The target is GP46, a phage protein from Pseudomonadota. Its binding site combines a helical surface with neighboring loops and presents aliphatic, aromatic and charged side chains to a helical minibinder of 68 residues.

Target sequence: MDPLLDPITGDYAGPSTDTLANAVYLRLMTPLGGWWADPTLGSRLHELSRSKDSNRIDLLACQYAEQALQPLLQDGRASRVQVSSQRQGPGRLLLNIEVAETGGHIRHFQHQVRIA

Starting binder sequence: DSYLTPEEKLIKPDIHDAALEVQLRGTIRAEENGEPSPETYQAAKDAGRAEYEELMAKFKELVKANHQ

This is the structural model for those sequences.
Amino acid sequence: MDPLLDPITGDYAGPSTDTLANAVYLRLMTPLGGWWADPTLGSRLHELSRSKDSNRIDLLACQYAEQALQPLLQDGRASRVQVSSQRQGPGRLLLNIEVAETGGHIRHFQHQVRIA
Amino acid sequence: DSYLTPEEKLIKPDIHDAALEVQLRGTIRAEENGEPSPETYQAAKDAGRAEYEELMAKFKELVKANHQ
Repeated sequence: MDPLLDPITGDYAGPSTDTLANAVYLRLMTPLGGWWADPTLGSRLHELSRSKDSNRIDLLACQYAEQALQPLLQDGRASRVQVSSQRQGPGRLLLNIEVAETGGHIRHFQHQVRIA
Repeated sequence: DSYLTPEEKLIKPDIHDAALEVQLRGTIRAEENGEPSPETYQAAKDAGRAEYEELMAKFKELVKANHQ
């Protein structure tokens, strides 16, 4: 489901208004360089499906996710981002994402990553 | 962009996200429906660009009205 947001008025066509969750999702799902309007937007997570499975891949996934979410700190939607990971079986990694909103609330998101 | 109010500066990231979502949704739909082709990927990109241009045009009119 994709909420329709009018950024000029702030009104939505439907009941869903979780723009932070959407912003996190877009930045993790978009390959870095894949958005023509801002080639700095996106993540390197897609590179991990081509990487050799090693004890470093879990750390890289966290670093790549944190890097992809840095624009949220720069534009004032977040004050802190922290990512941890856990294996979910062969070739699968679950990212646990903690975002401290600028207003003080802590939000939690999960994102699955294909590795190796 | 130094001429934009703080509120106006917050709108531009939302415009980018809205337009990118249109492109990403179109790309995912092409792959899920078994229709991945240069034409369906280009259609997704065109839809995202059209949404971006529409929202930016509305934003420019908002800024113009605010600063008259």

Every structure described here, and every gain, loss or tie in binding, is computed rather than measured.

In the starting model, the binder's first helix lays Leu20 against the target's Leu26, Trp35 and Leu41, while binder Asp17 forms salt bridges with target Arg27 and Arg77. From the second helix, Arg49 and Tyr52 rest on the target's Trp36. Each trial is compared with the parent, meaning the best design so far.

Trial 1 sets I15E against the parent, and predicted binding favors the parent. Ile15, in the binder's first helix, rests on the target's Pro7, whereas the glutamate variant yields no reliable model of the complex. A proline ring offers a carboxylate nothing to pair with, which may explain the loss.

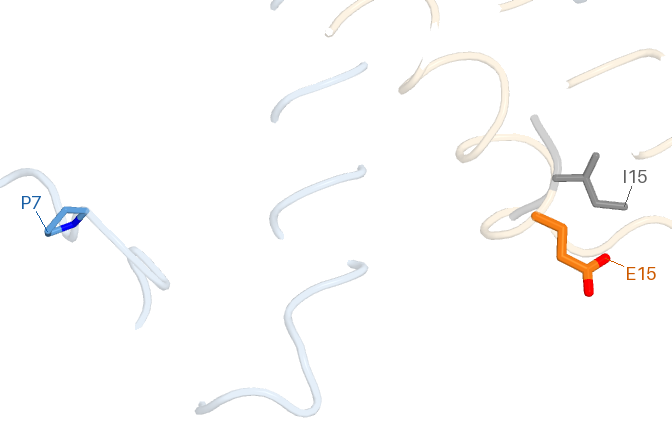
I15E is shown near target Pro7, with the old side chain in gray, the new one in orange and target residues in blue. In every panel, a dashed line is a polar contact in that particular model; some don't hold up in repeat predictions, and the text doesn't count them.

In trial 2, the binder bearing I15V is predicted to bind far better than the parent. Valine keeps no consistent target contact, giving up isoleucine's packing on Pro7. Elsewhere, however, binder His16 gains a hydrogen bond to target Trp35, and binder Tyr52 packs against the same tryptophan. A smaller side chain that remains nonpolar may let its neighbors settle more favorably. I15V is carried forward.

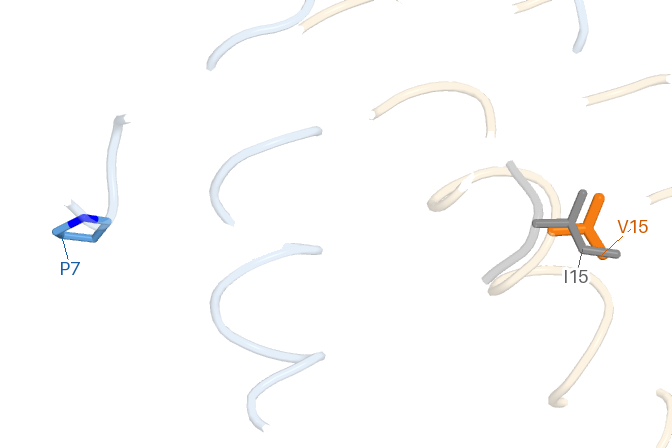
I15V is shown with the target's Pro7.

Trial 3 introduces D17E/E21P, and predicted binding deteriorates sharply. In the parent, both binder residues touch target Leu26, and Asp17 also pairs with the target's Arg27 and Arg77. The variant cannot be placed with confidence. Glutamate keeps the charge but extends its reach, while proline removes a backbone hydrogen bond donor within the helix. Either mutation could be responsible.

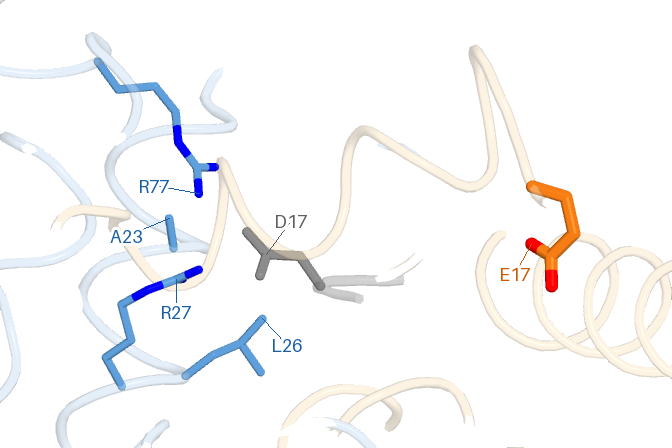
D17E is shown near target Ala23, Leu26, Arg27 and Arg77, with the variant laid onto the parent's pose.

Trial 4 compares H16R with the parent, and the predicted advantage lies heavily with the parent. Binder His16 hydrogen-bonds to target Trp35, but with arginine no dependable pose emerges. The long, positively charged side chain may fit poorly where a compact ring sat.

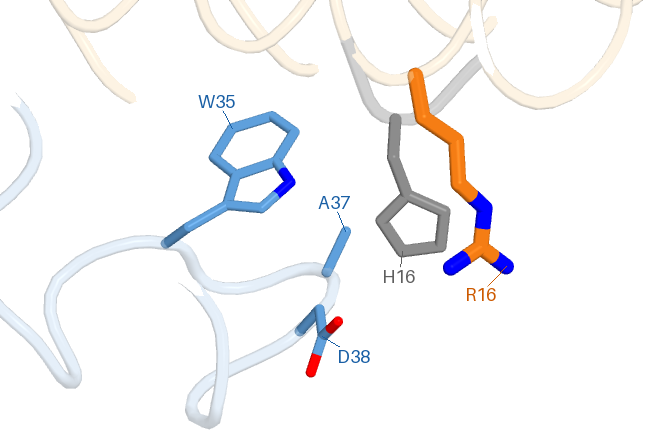
H16R is shown with the target's Trp35, Ala37 and Asp38.

In trial 5, the binder carrying D17V/R49F is expected to bind much less well than the parent. Valine cannot reproduce the salt bridges from Asp17 to target Arg27 and Arg77, and phenylalanine replaces the flexible Arg49 that lies against target Trp36. The modelled pose becomes unreliable. Loss of charge pairing is a plausible cause, although the two mutations cannot be judged separately.

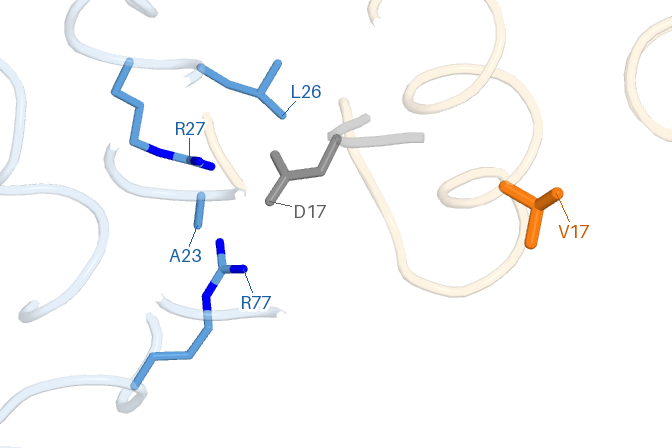
D17V is superimposed on the parent's pose beside target Ala23, Leu26, Arg27 and Arg77.

Trial 6 makes the mutation E21A, and predicted binding improves. Glu21 of the binder packs against target Leu26, which alanine only grazes. The benefit may come from removing a charge beside a hydrophobic residue and substituting a small side chain well suited to a helix. E21A joins I15V in the parent.

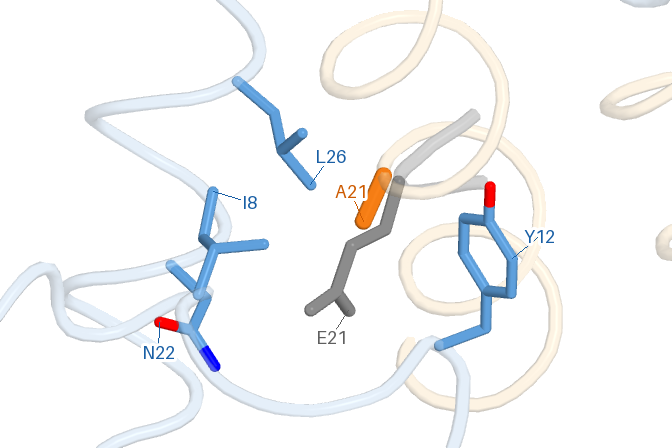
E21A is shown among the target's Ile8, Tyr12, Asn22 and Leu26.

Trial 7 weighs A21I against this parent, and the prediction favors the parent. Isoleucine packs on the target's Asn22 and Leu26, making more contact than alanine, but the binder shifts. Its His16 trades packing on target Trp35 for Ala37, its Asp14 leaves Thr19, and its Leu24 leaves Leu26. The branched side chain seems to act as a wedge, gaining local contact at the expense of the overall fit.

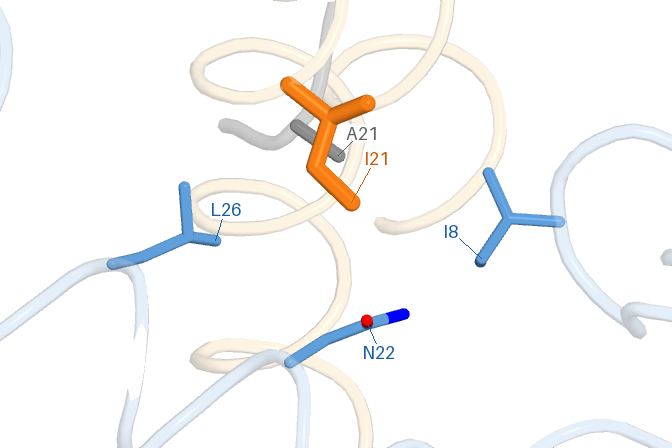
A21I is shown with the target's Ile8, Asn22 and Leu26.

In trial 8, the binder with L20F is predicted to hold the target far more weakly than the parent. Phenylalanine retains leucine's contacts with target Leu26, Trp35 and Leu41 and also reaches Thr30. The pose moves, and binder Asp14 gains a salt bridge to target Arg77. These added contacts do not account for the decline, but a rigid ring may be the wrong shape for a hollow that accommodates leucine.

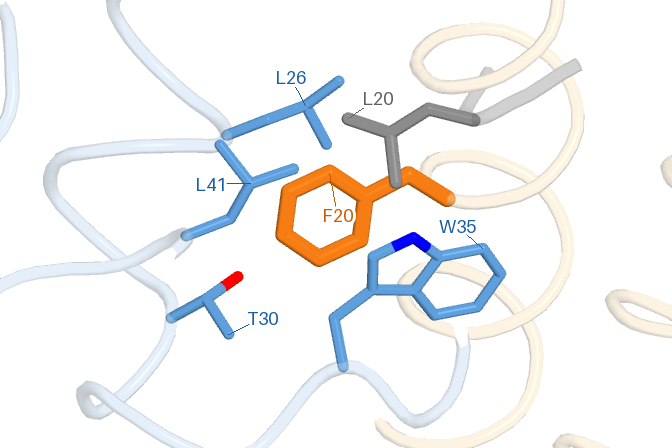
L20F is shown against the target's Leu26, Thr30, Trp35 and Leu41.

Trial 9 tests L20Y, and predicted binding falls steeply. Where leucine nestles among the target's Leu26, Trp35 and Leu41, tyrosine leaves the binder without a credible placement. It adds a hydroxyl to the ring just tried, and the two results together suggest that this hydrophobic patch has little room for aromatic bulk.

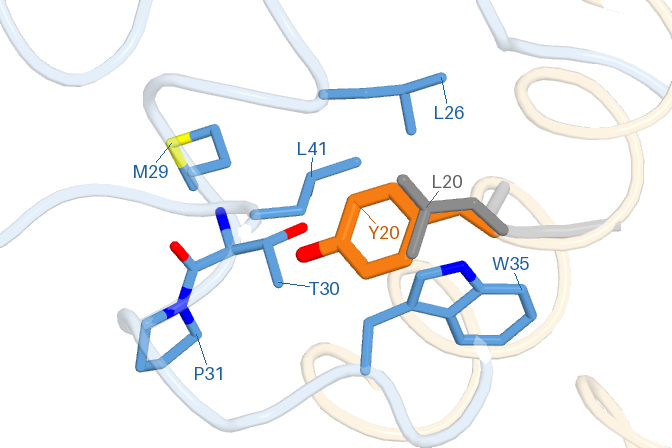
L20Y is laid onto the parent's pose near target Leu26, Met29, Thr30, Pro31, Trp35 and Leu41.

Trial 10 matches R49W against the parent, which is far ahead in predicted binding. Arg49, in the binder's second helix, packs on target Trp36, and the variant gives no trustworthy pose. Arginine can lay its flexible chain and positive charge along an indole ring, an arrangement that a bulky, neutral tryptophan may be unable to replace. The earlier variant containing R49F is consistent with this reading.

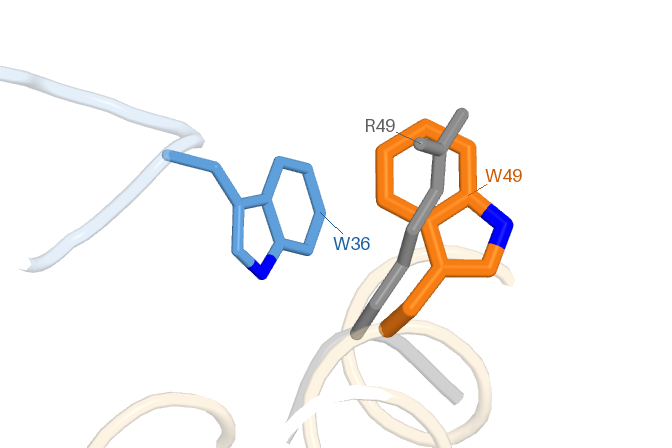
R49W is shown beside the target's Trp36.

In trial 11, the binder bearing D14Y is expected to bind far worse than the parent. Asp14, in the first helix, touches target Thr19, whereas tyrosine lies against target Arg77. The binder moves, its His16 loses both packing and hydrogen bonding to Trp35, and its Leu24 parts from Leu26. The larger, uncharged side chain may draw the helix into a poorer position.

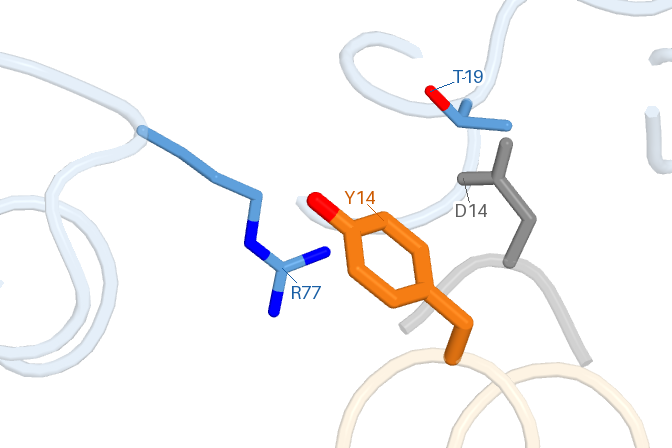
D14Y is shown with the target's Thr19 and Arg77.

Trial 12 introduces A21D/R29K, and predicted binding weakens. Aspartate presses on target Leu26, which alanine hardly reaches, while neither arginine nor lysine at binder position 29 has a lasting target contact. The pose changes, separating binder Asp14 from target Thr19 and removing the packing of His16 on Trp35. Returning a carboxylate to position 21 is the likelier cause, given the E21A result, but R29K may contribute.

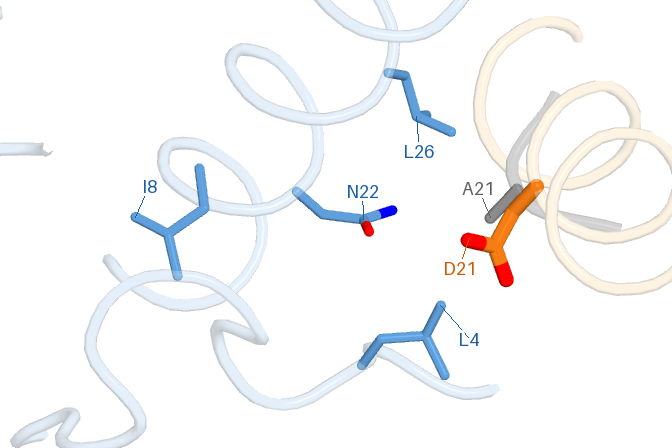
A21D is shown among the target's Leu4, Ile8, Asn22 and Leu26.

Trial 13 sets P13L/G48S against the parent, and the predicted advantage goes to the variant. In the first helix, Pro13 touches target Arg77, while leucine reaches both Arg77 and Asp75. In the second, Gly48 only brushes target Trp35 and Trp36, while serine hydrogen-bonds to Trp36. The binder repositions and gives up the contacts of its Asp14 with Thr19 and its His16 with Trp35, so these are apparently not essential. Broader packing, the new hydrogen bond or both may underlie the gain. The two mutations are carried forward.

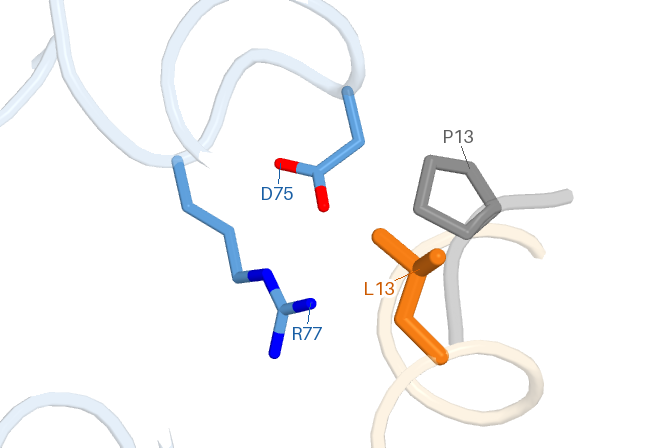
P13L is shown with the target's Asp75 and Arg77.

In trial 14, the binder carrying A18M/K58Y is predicted to bind about as well as the parent. Neither alanine nor methionine at position 18 engages the target consistently, and tyrosine loses the faint contact between binder Lys58 and target Ile8. Although the pose shifts, both positions appear peripheral. The parent is retained.

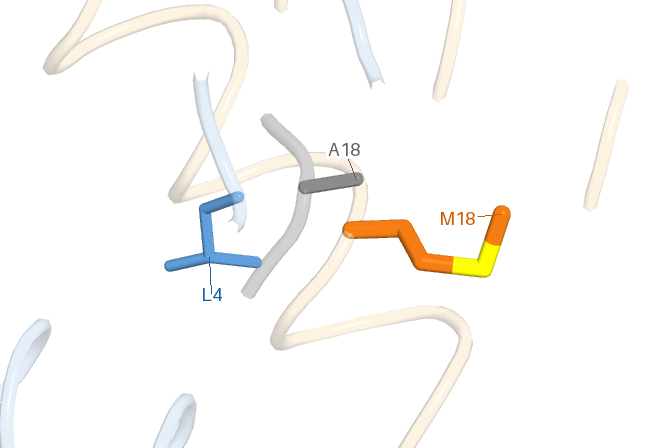
A18M is shown near the target's Leu4.

Trial 15 makes the mutation R25G, and predicted binding holds roughly steady. Arg25, in the binder's first helix, forms a salt bridge with target Asp2; glycine has no sustained contact, and the pose adjusts. An ion pair near the target's chain end may be too exposed to water to contribute much. The parent is unchanged.

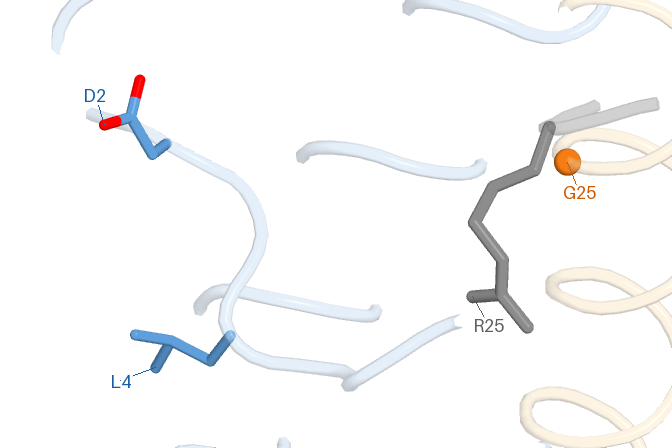
R25G is shown with the target's Asp2 and Leu4.

Trial 16 compares L13K/Q23L with the parent, and predicted binding strongly favors the parent. Lysine only skims the target's Asp75 and Arg77, against which Leu13 packs. At binder position 23, leucine keeps glutamine's packing on target Trp35 but cannot make its hydrogen bond to the Gly34 backbone. As the pose shifts, binder Ala21 also leaves target Leu26, and binder Leu24 leaves Met29. Either mutation could account for the loss.

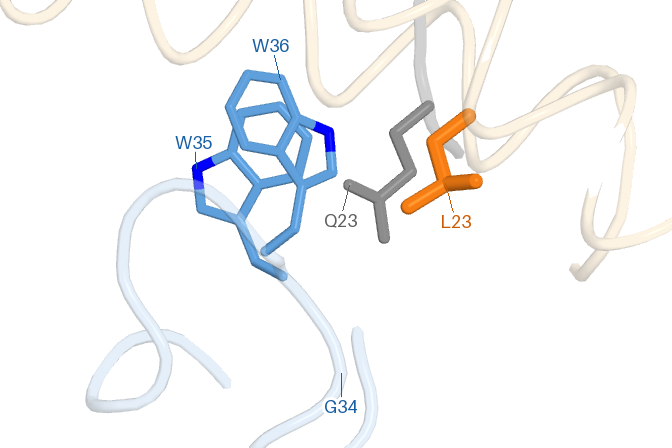
Q23L is shown beside the target's Gly34, Trp35 and Trp36.

The best design overall carries P13L/I15V/E21A/G48S and is predicted to bind far better than the starting binder. Its interface is modelled with confidence, and in this pose binder Asp14 and Val15 both touch target Pro7.

Final binder sequence: DSYLTPEEKLIKLDVHDAALAVQLRGTIRAEENGEPSPETYQAAKDASRAEYEELMAKFKELVKANHQ

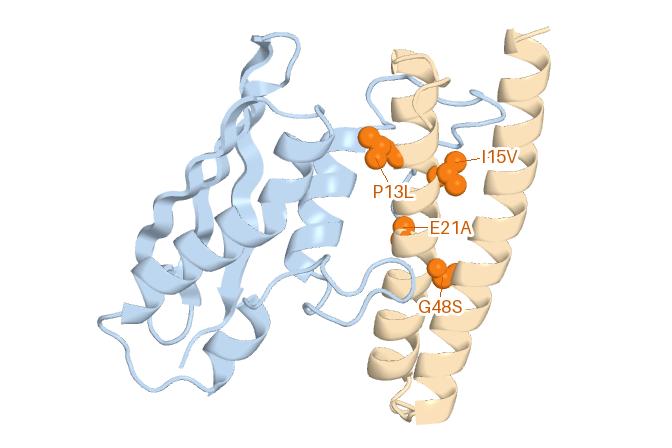
The final complex is shown with the target in pale blue, the binder in pale orange and the side chains that differ from the start as orange spheres.

For this target, the predictions favor a closely fitted hydrophobic center bordered by specific polar contacts. Binder Leu20 fills the space among the target's Leu26, Trp35 and Leu41, with Leu24 packing nearby. Arg49 lies along target Trp36, and His16 and Asp14 are preferred to the larger replacements tried. Position 15 does best with a small nonpolar valine, and position 21 with alanine.

The favored design also keeps Asp17 paired with target Arg27 and Arg77, Gln23 bonded to the Gly34 backbone, Leu13 against Asp75 and Arg77, and Ser48 bonded to Trp36, although these four binder residues were changed only alongside other mutations. Positions 18, 25 and 58 appear more tolerant. The predictions argue against aromatic rings at binder positions 14, 20 and 49, arginine at 16, negative charge at 15 or 21, and branched bulk at 21, even where a larger side chain adds contacts.